# Shaping a minibinder against a phycobilisome protein

Target, a phycobilisome protein from Leptolyngbyaceae: MTPVIESLFDEADSRYLKPPALKEVTTYVASLTERVSAYRLMRDRELKIMQTVADHLTASLPDESISRIEQTLKMAILILRHSSMAMLMEDANYLEERFLPYLRETREIHATESVDTLLYPALRNQLNQLFNDRQLALLTPYLDQAQRVLISNVVDVDESLLTMSGMF

Starting design, an 83-residue minibinder: MDADELEDYFESLVDAAIKNPDKSVKYILEFLERFIDFMLEIVDSDDDDDSEDLEGLEEIDEYFIAFLYFFHDLIDDDDDDDD

Here is the predicted structure of the unmutated complex.
């Protein structure tokens, strides 16, 4: 269920978890109450977060299509929900398998790149105001996965491959 | 399943692990999987009983951590490297 945690058991003898694996399992279990609290706080505040973000985007982009802003806000809700579940499970692949391909496809179809670059700072500002530092540390790795998609270029650019070839 | 029934299940896994220490990692994984399922049941519920669910989660969390260290400490200390 959590690939990182499950891999610790794949390496284990039937009798005994090695000390590093035991520490990782213990750390995860000890964090679960805070993870559940953070998950529920996100669900309880979703509407207020999204109202504030929507007001910010419409004020900052008065010439932008209402349809693009609405599409970006729908994706933001899904980012919050999927990131919260990935955080709860401590599963870094959850977003990549379940959500990020859909986010990439939808960005191409609705051409929301300009709105997306304003979305994430607005979301992050709201989350920083609502969550304590421990809760933010739990959520941040998964929010960062989504951020990397939101700021990526829709055009397929292989500039790193050109640099690696040493020709340019 | 309520929290009392879940605690009874976890106690049975502890008893099984004590009786069969060569399979302790299997019982730890079963404990963890059922504990994660309990957490997901709490989270998927839209009910307003948050305080009792969180207290149950905290108690099982502490019980599981105590079990992990108690059982591994017992097995490690019985290693024969200093005989």

The target site was a largely helical surface with a hydrophobic middle that included V29, L32, V36 and L88. At one end lay a loop carrying R15, Y16 and L17, and at the other lay Y39, R40 and R43. The binder covered this surface mainly with its helices 2 and 3.

All structures and outcomes here are model predictions, untested at the bench. Each mutant was built from and compared with the current lead, initially the starting design.

## Helix 3 and the middle of the site

The binder mutations E58L and D61S were together predicted to be advantageous. Position 58 only grazed target T33 before and after, while S61 largely gave up the aspartate's packing against target V29. Binder L57 gained contact with target L32, though backbone hydrogen bonds to target S14 were lost. Removing acidic groups beside a hydrophobic surface may have helped, but neither mutation was tested alone. This mutant became the current lead.

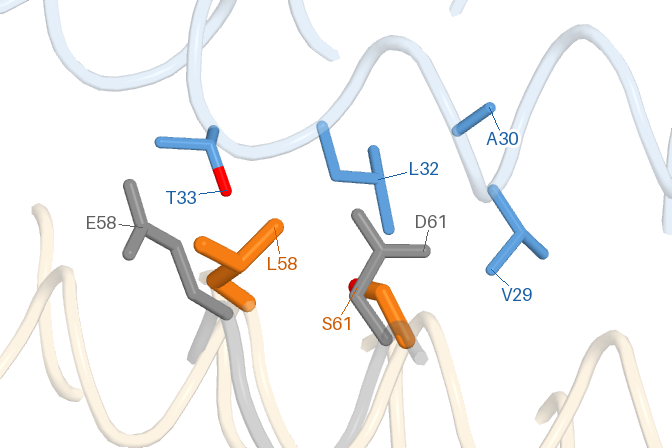
D61S and E58L beside target V29, A30, L32 and T33, with old side chains in gray, new ones in orange and target residues in blue. Here and below, any dashes link polar atoms that lie close in one sampled model; the text counts only contacts that most of the models share.

L58N was predicted to be tolerated, leaving binding about the same. Asparagine brushed target T33 as lightly as leucine had, suggesting that this peripheral position did not need a hydrophobic side chain. The current lead kept L58.

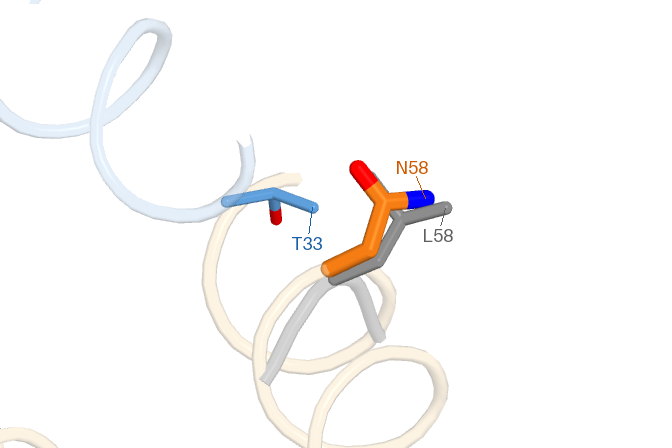
L58N beside target T33.

With L68Y, predicted binding was far weaker. L68, in helix 3, had rested against target L22 and T26, but the mutant could not be placed reliably on the target. Tyrosine's rigid ring and hydroxyl may have fitted poorly in a space suited to leucine.

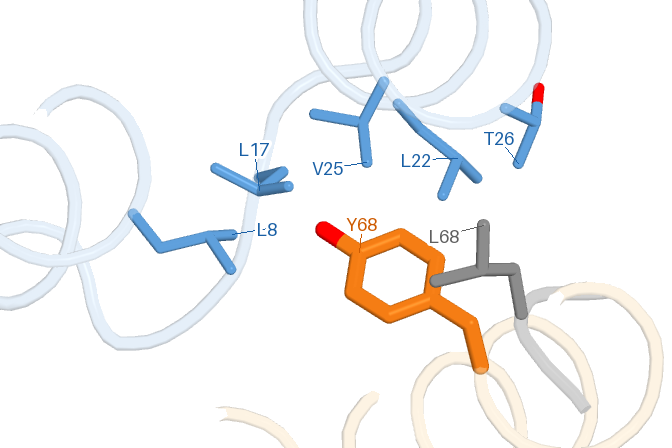
L68Y among target L8, L17, L22, V25 and T26.

L57K was expected to be a much weaker binder. The leucine had packed against target L32, T33 and V36, and no dependable bound arrangement emerged with lysine. Burying a charge on this mostly nonpolar patch would probably cost hydration without supplying a compensating partner.

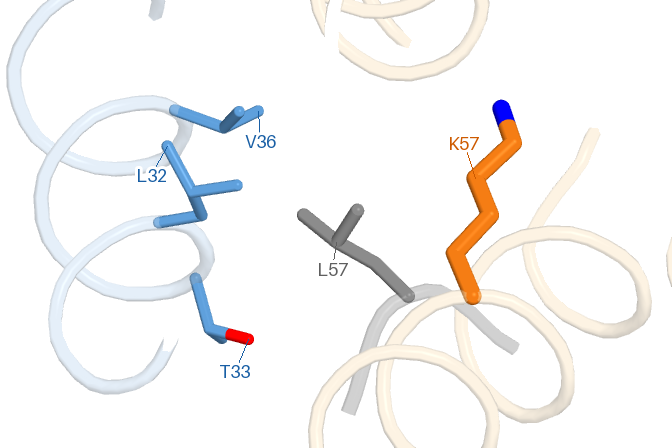
L57K, overlaid on the earlier design's pose, with target L32, T33 and V36.

## The two ends of the site and the adjoining packing

The pair M39N and I75L was predicted to be severely damaging. Binder M39, in helix 2, had lain against target L32, V36 and L88, while binder I75, in helix 3, had touched target R15 and Y16. The mutant's placement was uncertain. Trading methionine for a short polar amide on a hydrophobic patch seems the likelier cause, although the change in branching at position 75 could also have contributed.

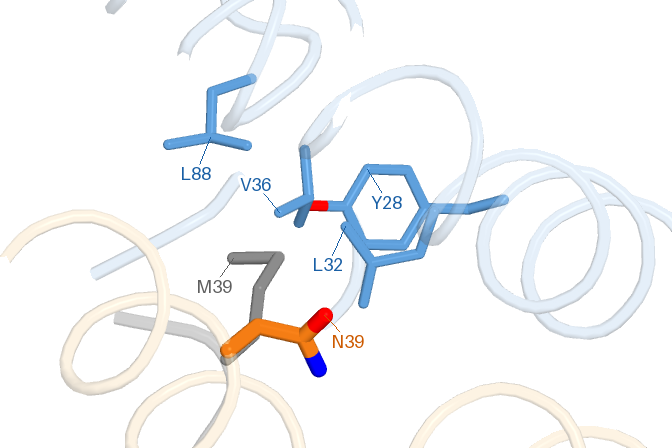
M39N with target Y28, L32, V36 and L88.

Combining D22E, L40F and I42P made predicted binding far weaker. In the current lead, the binder's loop residue D22 formed a salt bridge with target R15. In helix 2, L40 skimmed target L88 and the I42 backbone hydrogen-bonded to target R40. No trustworthy complex was obtained for the mutant. Proline lacks a backbone amide hydrogen and tends to disrupt helices, making I42P a suspect, but its effect was not separated from the others.

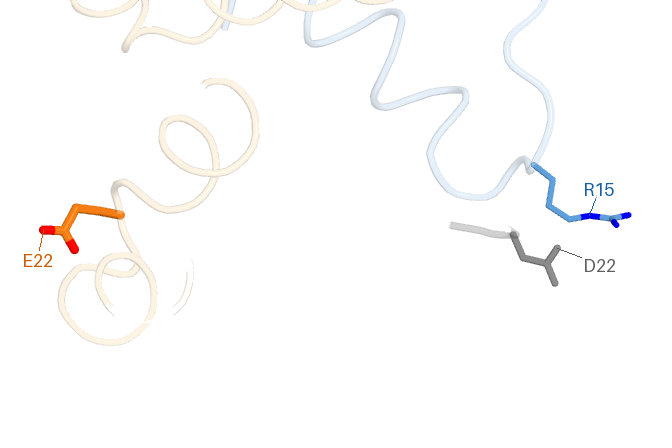
D22E, overlaid on the earlier design's pose, with target R15.

V43D was predicted to be highly damaging. This helix 2 valine had packed against target V36, Y39 and L88, with a backbone hydrogen bond to target R43. The aspartate mutant lacked a convincing binding position. Despite the nearby target arginines, the side chain's immediate surroundings were largely nonpolar and probably unsuited to a carboxylate.

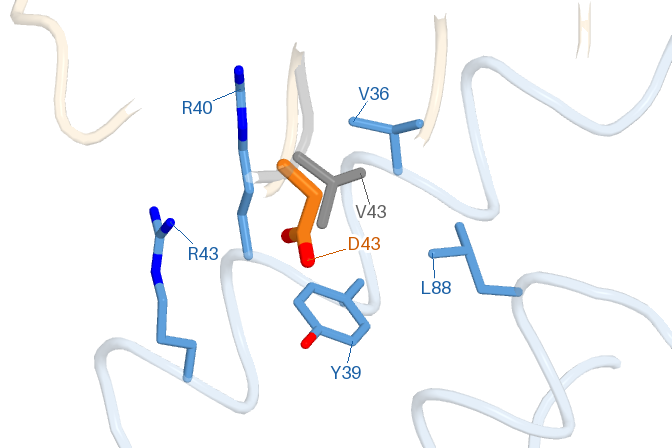
V43D, overlaid on the earlier design's pose, with target V36, Y39, R40, R43 and L88.

D53L was expected to be a stronger binder. It exchanged a helix 3 salt bridge to target R40 for only glancing contact with target V36 and R40. Elsewhere, binder K26 gained a backbone hydrogen bond with target A12, binder D44 hydrogen-bonded to target Y39, and the backbone of binder V43 switched partners from target R43 to R40. Thinning a crowded acidic region of the binder may have outweighed the lost salt bridge. This mutant became the current lead.

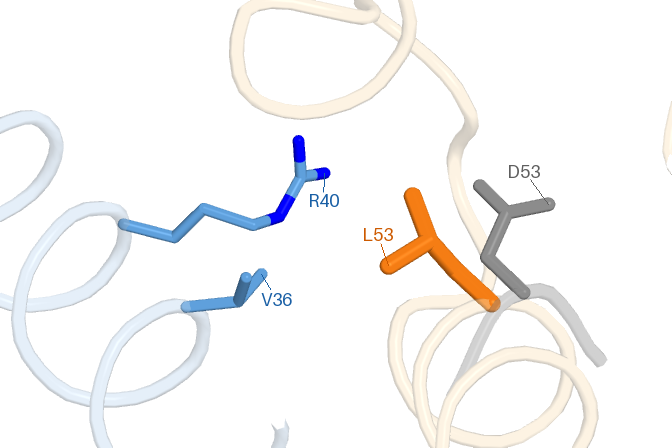
D53L beside target V36 and R40.

With V43A, H72N and D76K together, predicted binding was stronger. A43 still packed against target V36 and Y39 but no longer reached target L88. In helix 3, H72 had been touching only target L22 in the current lead, whereas N72 also met target Y16 and L17 and hydrogen-bonded to the L17 backbone. K76 lay against target Y16, where the aspartate had made no lasting contact. A closer grip on the target loop is a plausible explanation, though no single mutation can take the credit. All three were carried forward.

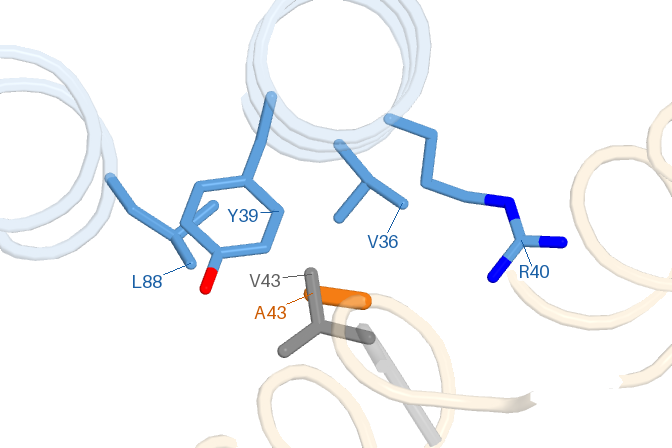
V43A with target V36, Y39, R40 and L88.

## The hydrophobic face and its border

The mutant carrying I42P and I65V was expected to be a far weaker binder, and its position on the target was unresolved. Binder I42 had supplied a backbone hydrogen bond to target R40, and I65, in helix 3, had covered target T26, V29 and A30. Valine could have thinned that packing. However, both mutants containing P42 fared very poorly, consistent with proline disturbing helix 2.

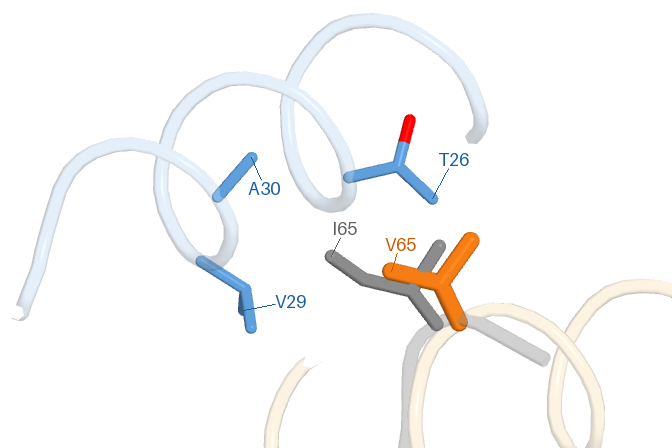
I65V with target T26, V29 and A30.

L29M with D50E was predicted to be advantageous. In helix 2, M29 kept leucine's contacts with target L8 and A12 and added target F9, perhaps because its flexible chain could follow that surface. In helix 3, E50 retained the packing and salt bridge with target R40 while no longer lying close to the like-charged binder D44. Better packing, less repulsion or both could account for the gain, and the pair entered the current lead.

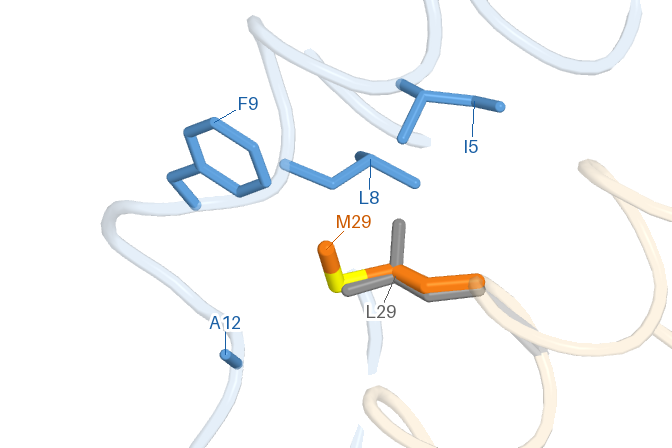
L29M with target I5, L8, F9 and A12.

For the combination L32F, L54H and S61Q, predicted binding was far weaker. Binder L32, in helix 2, had touched target V4, I5 and V25. Phenylalanine lost V4 but additionally reached target M1, F9, Y28 and V29. Q61 packed against target V29 and A30 and hydrogen-bonded to target A30 and T33. Meanwhile, H54 in helix 3 lost leucine's contact with target V36, and binder M29 left target L8 and A12. The bulkier residues may have shifted a well-fitted interface, so new contacts were a poor guide to the outcome.

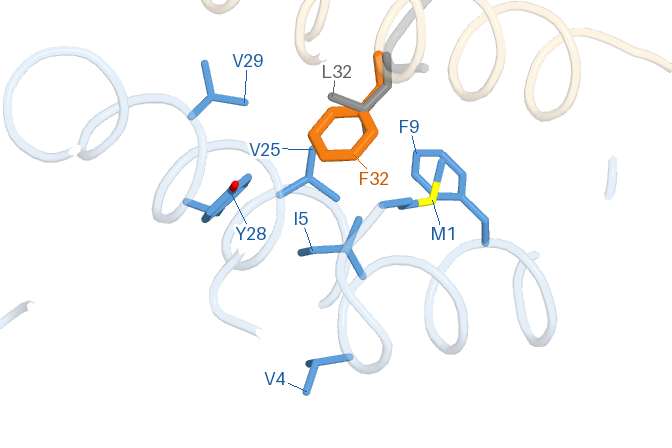
L32F among target M1, V4, I5, F9, V25, Y28 and V29.

## Charged margins and the patch around target V36

D22E, A43V and E50D together were expected to give a weaker binder. E22 still touched target R15 but lost the salt bridge. V43 extended alanine's packing on target Y39 to V36 and L88. D50 kept its salt bridge to target R40, but stopped packing against it and again sat near binder D44. Poorer charge placement may have outweighed valine's extra packing, although the mutations were not separated.

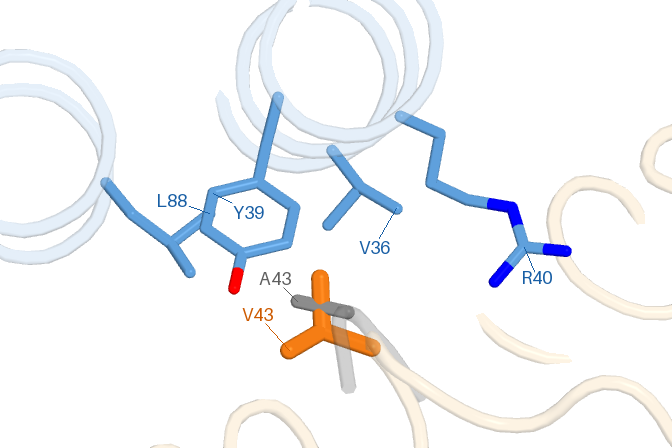
A43V with target V36, Y39, R40 and L88.

L57W was predicted to be damaging. Tryptophan kept leucine's contacts with target L32 and V36 and added target T33, but binder L54 lost target V36 and binder E33 lost target I5. The large ring may have displaced its neighbors. Taken with the lysine mutant, this suggested that position 57 needed both nonpolar character and moderate size.

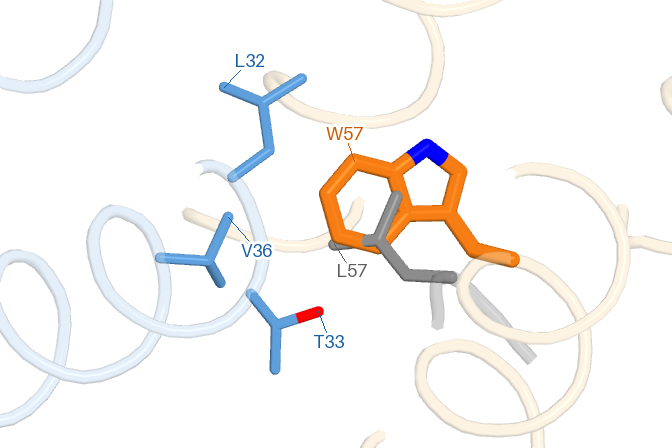
L57W with target L32, T33 and V36.

With S24E, predicted binding was weaker. The serine, in helix 2, had hydrogen-bonded to the backbone of target R15, whereas glutamate only brushed target R15 and Y16 and formed no salt bridge. Binder Y69 also lost its hydrogen bond to target T26. A short polar side chain apparently suited this loop better than a long acidic one, and S24 was retained.

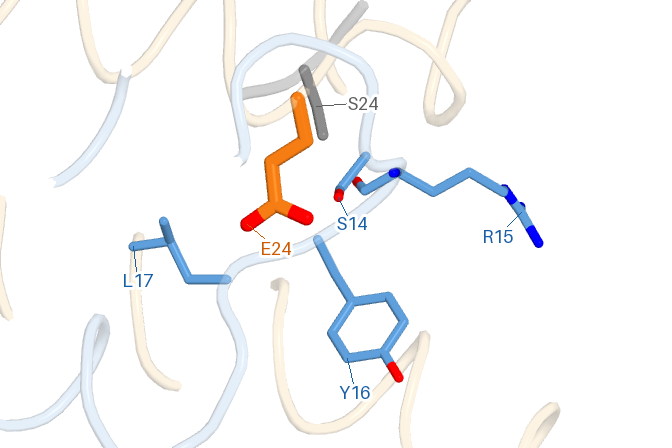
S24E beside target S14, R15, Y16 and L17.

## What this target wants from a binder

The best design overall was the lead established by L29M and D50E. It also carried V43A, D53L, E58L, D61S, H72N and D76K, and was expected to be a far stronger binder than the starting design.

Final design: MDADELEDYFESLVDAAIKNPDKSVKYIMEFLERFIDFMLEIADSDDDDESELLEGLLEISEYFIAFLYFFNDLIKDDDDDDD

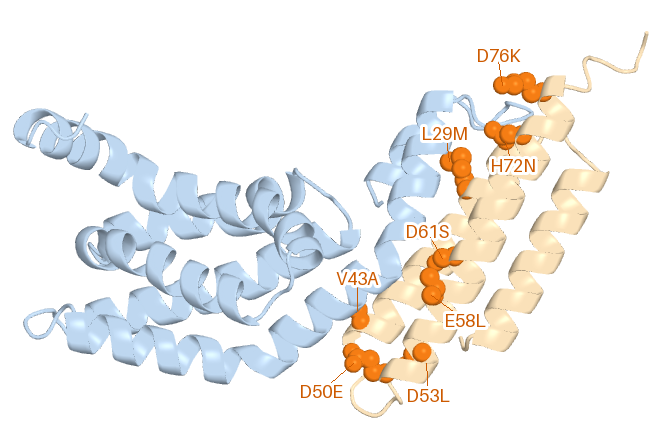
The whole final complex, with the target in pale blue, the binder in pale orange and side chains that differ from the start as orange spheres.

The predictions favor moderately sized hydrophobic side chains across the middle of the site. Binder M39, L54 and L57 covered the patch around target V36, while I65 and L68 covered the stretch from target L22 to A30. Binder M29 and L32 packed against the target's first helix. Single mutations gave the clearest support for leucine at 57 and 68. Binder V25, F35, I36 and F64 also contributed packing but were never varied.

At the ends, the predictions favor precisely placed polar groups: binder D22 and E50 paired with target R15 and R40, and binder S24 and N72 bonded to the target loop's backbone. Binder position 43 suited a small nonpolar residue, 53 did better with leucine than aspartate, and 58 accepted leucine or asparagine.

The predictions argue against charges at binder positions 43 and 57, large rings at 57 and 68, and glutamate at 24. Evidence from combined mutations also cautions against proline at 42, a short polar residue at 39, and enlarging 32, 54 and 61 together.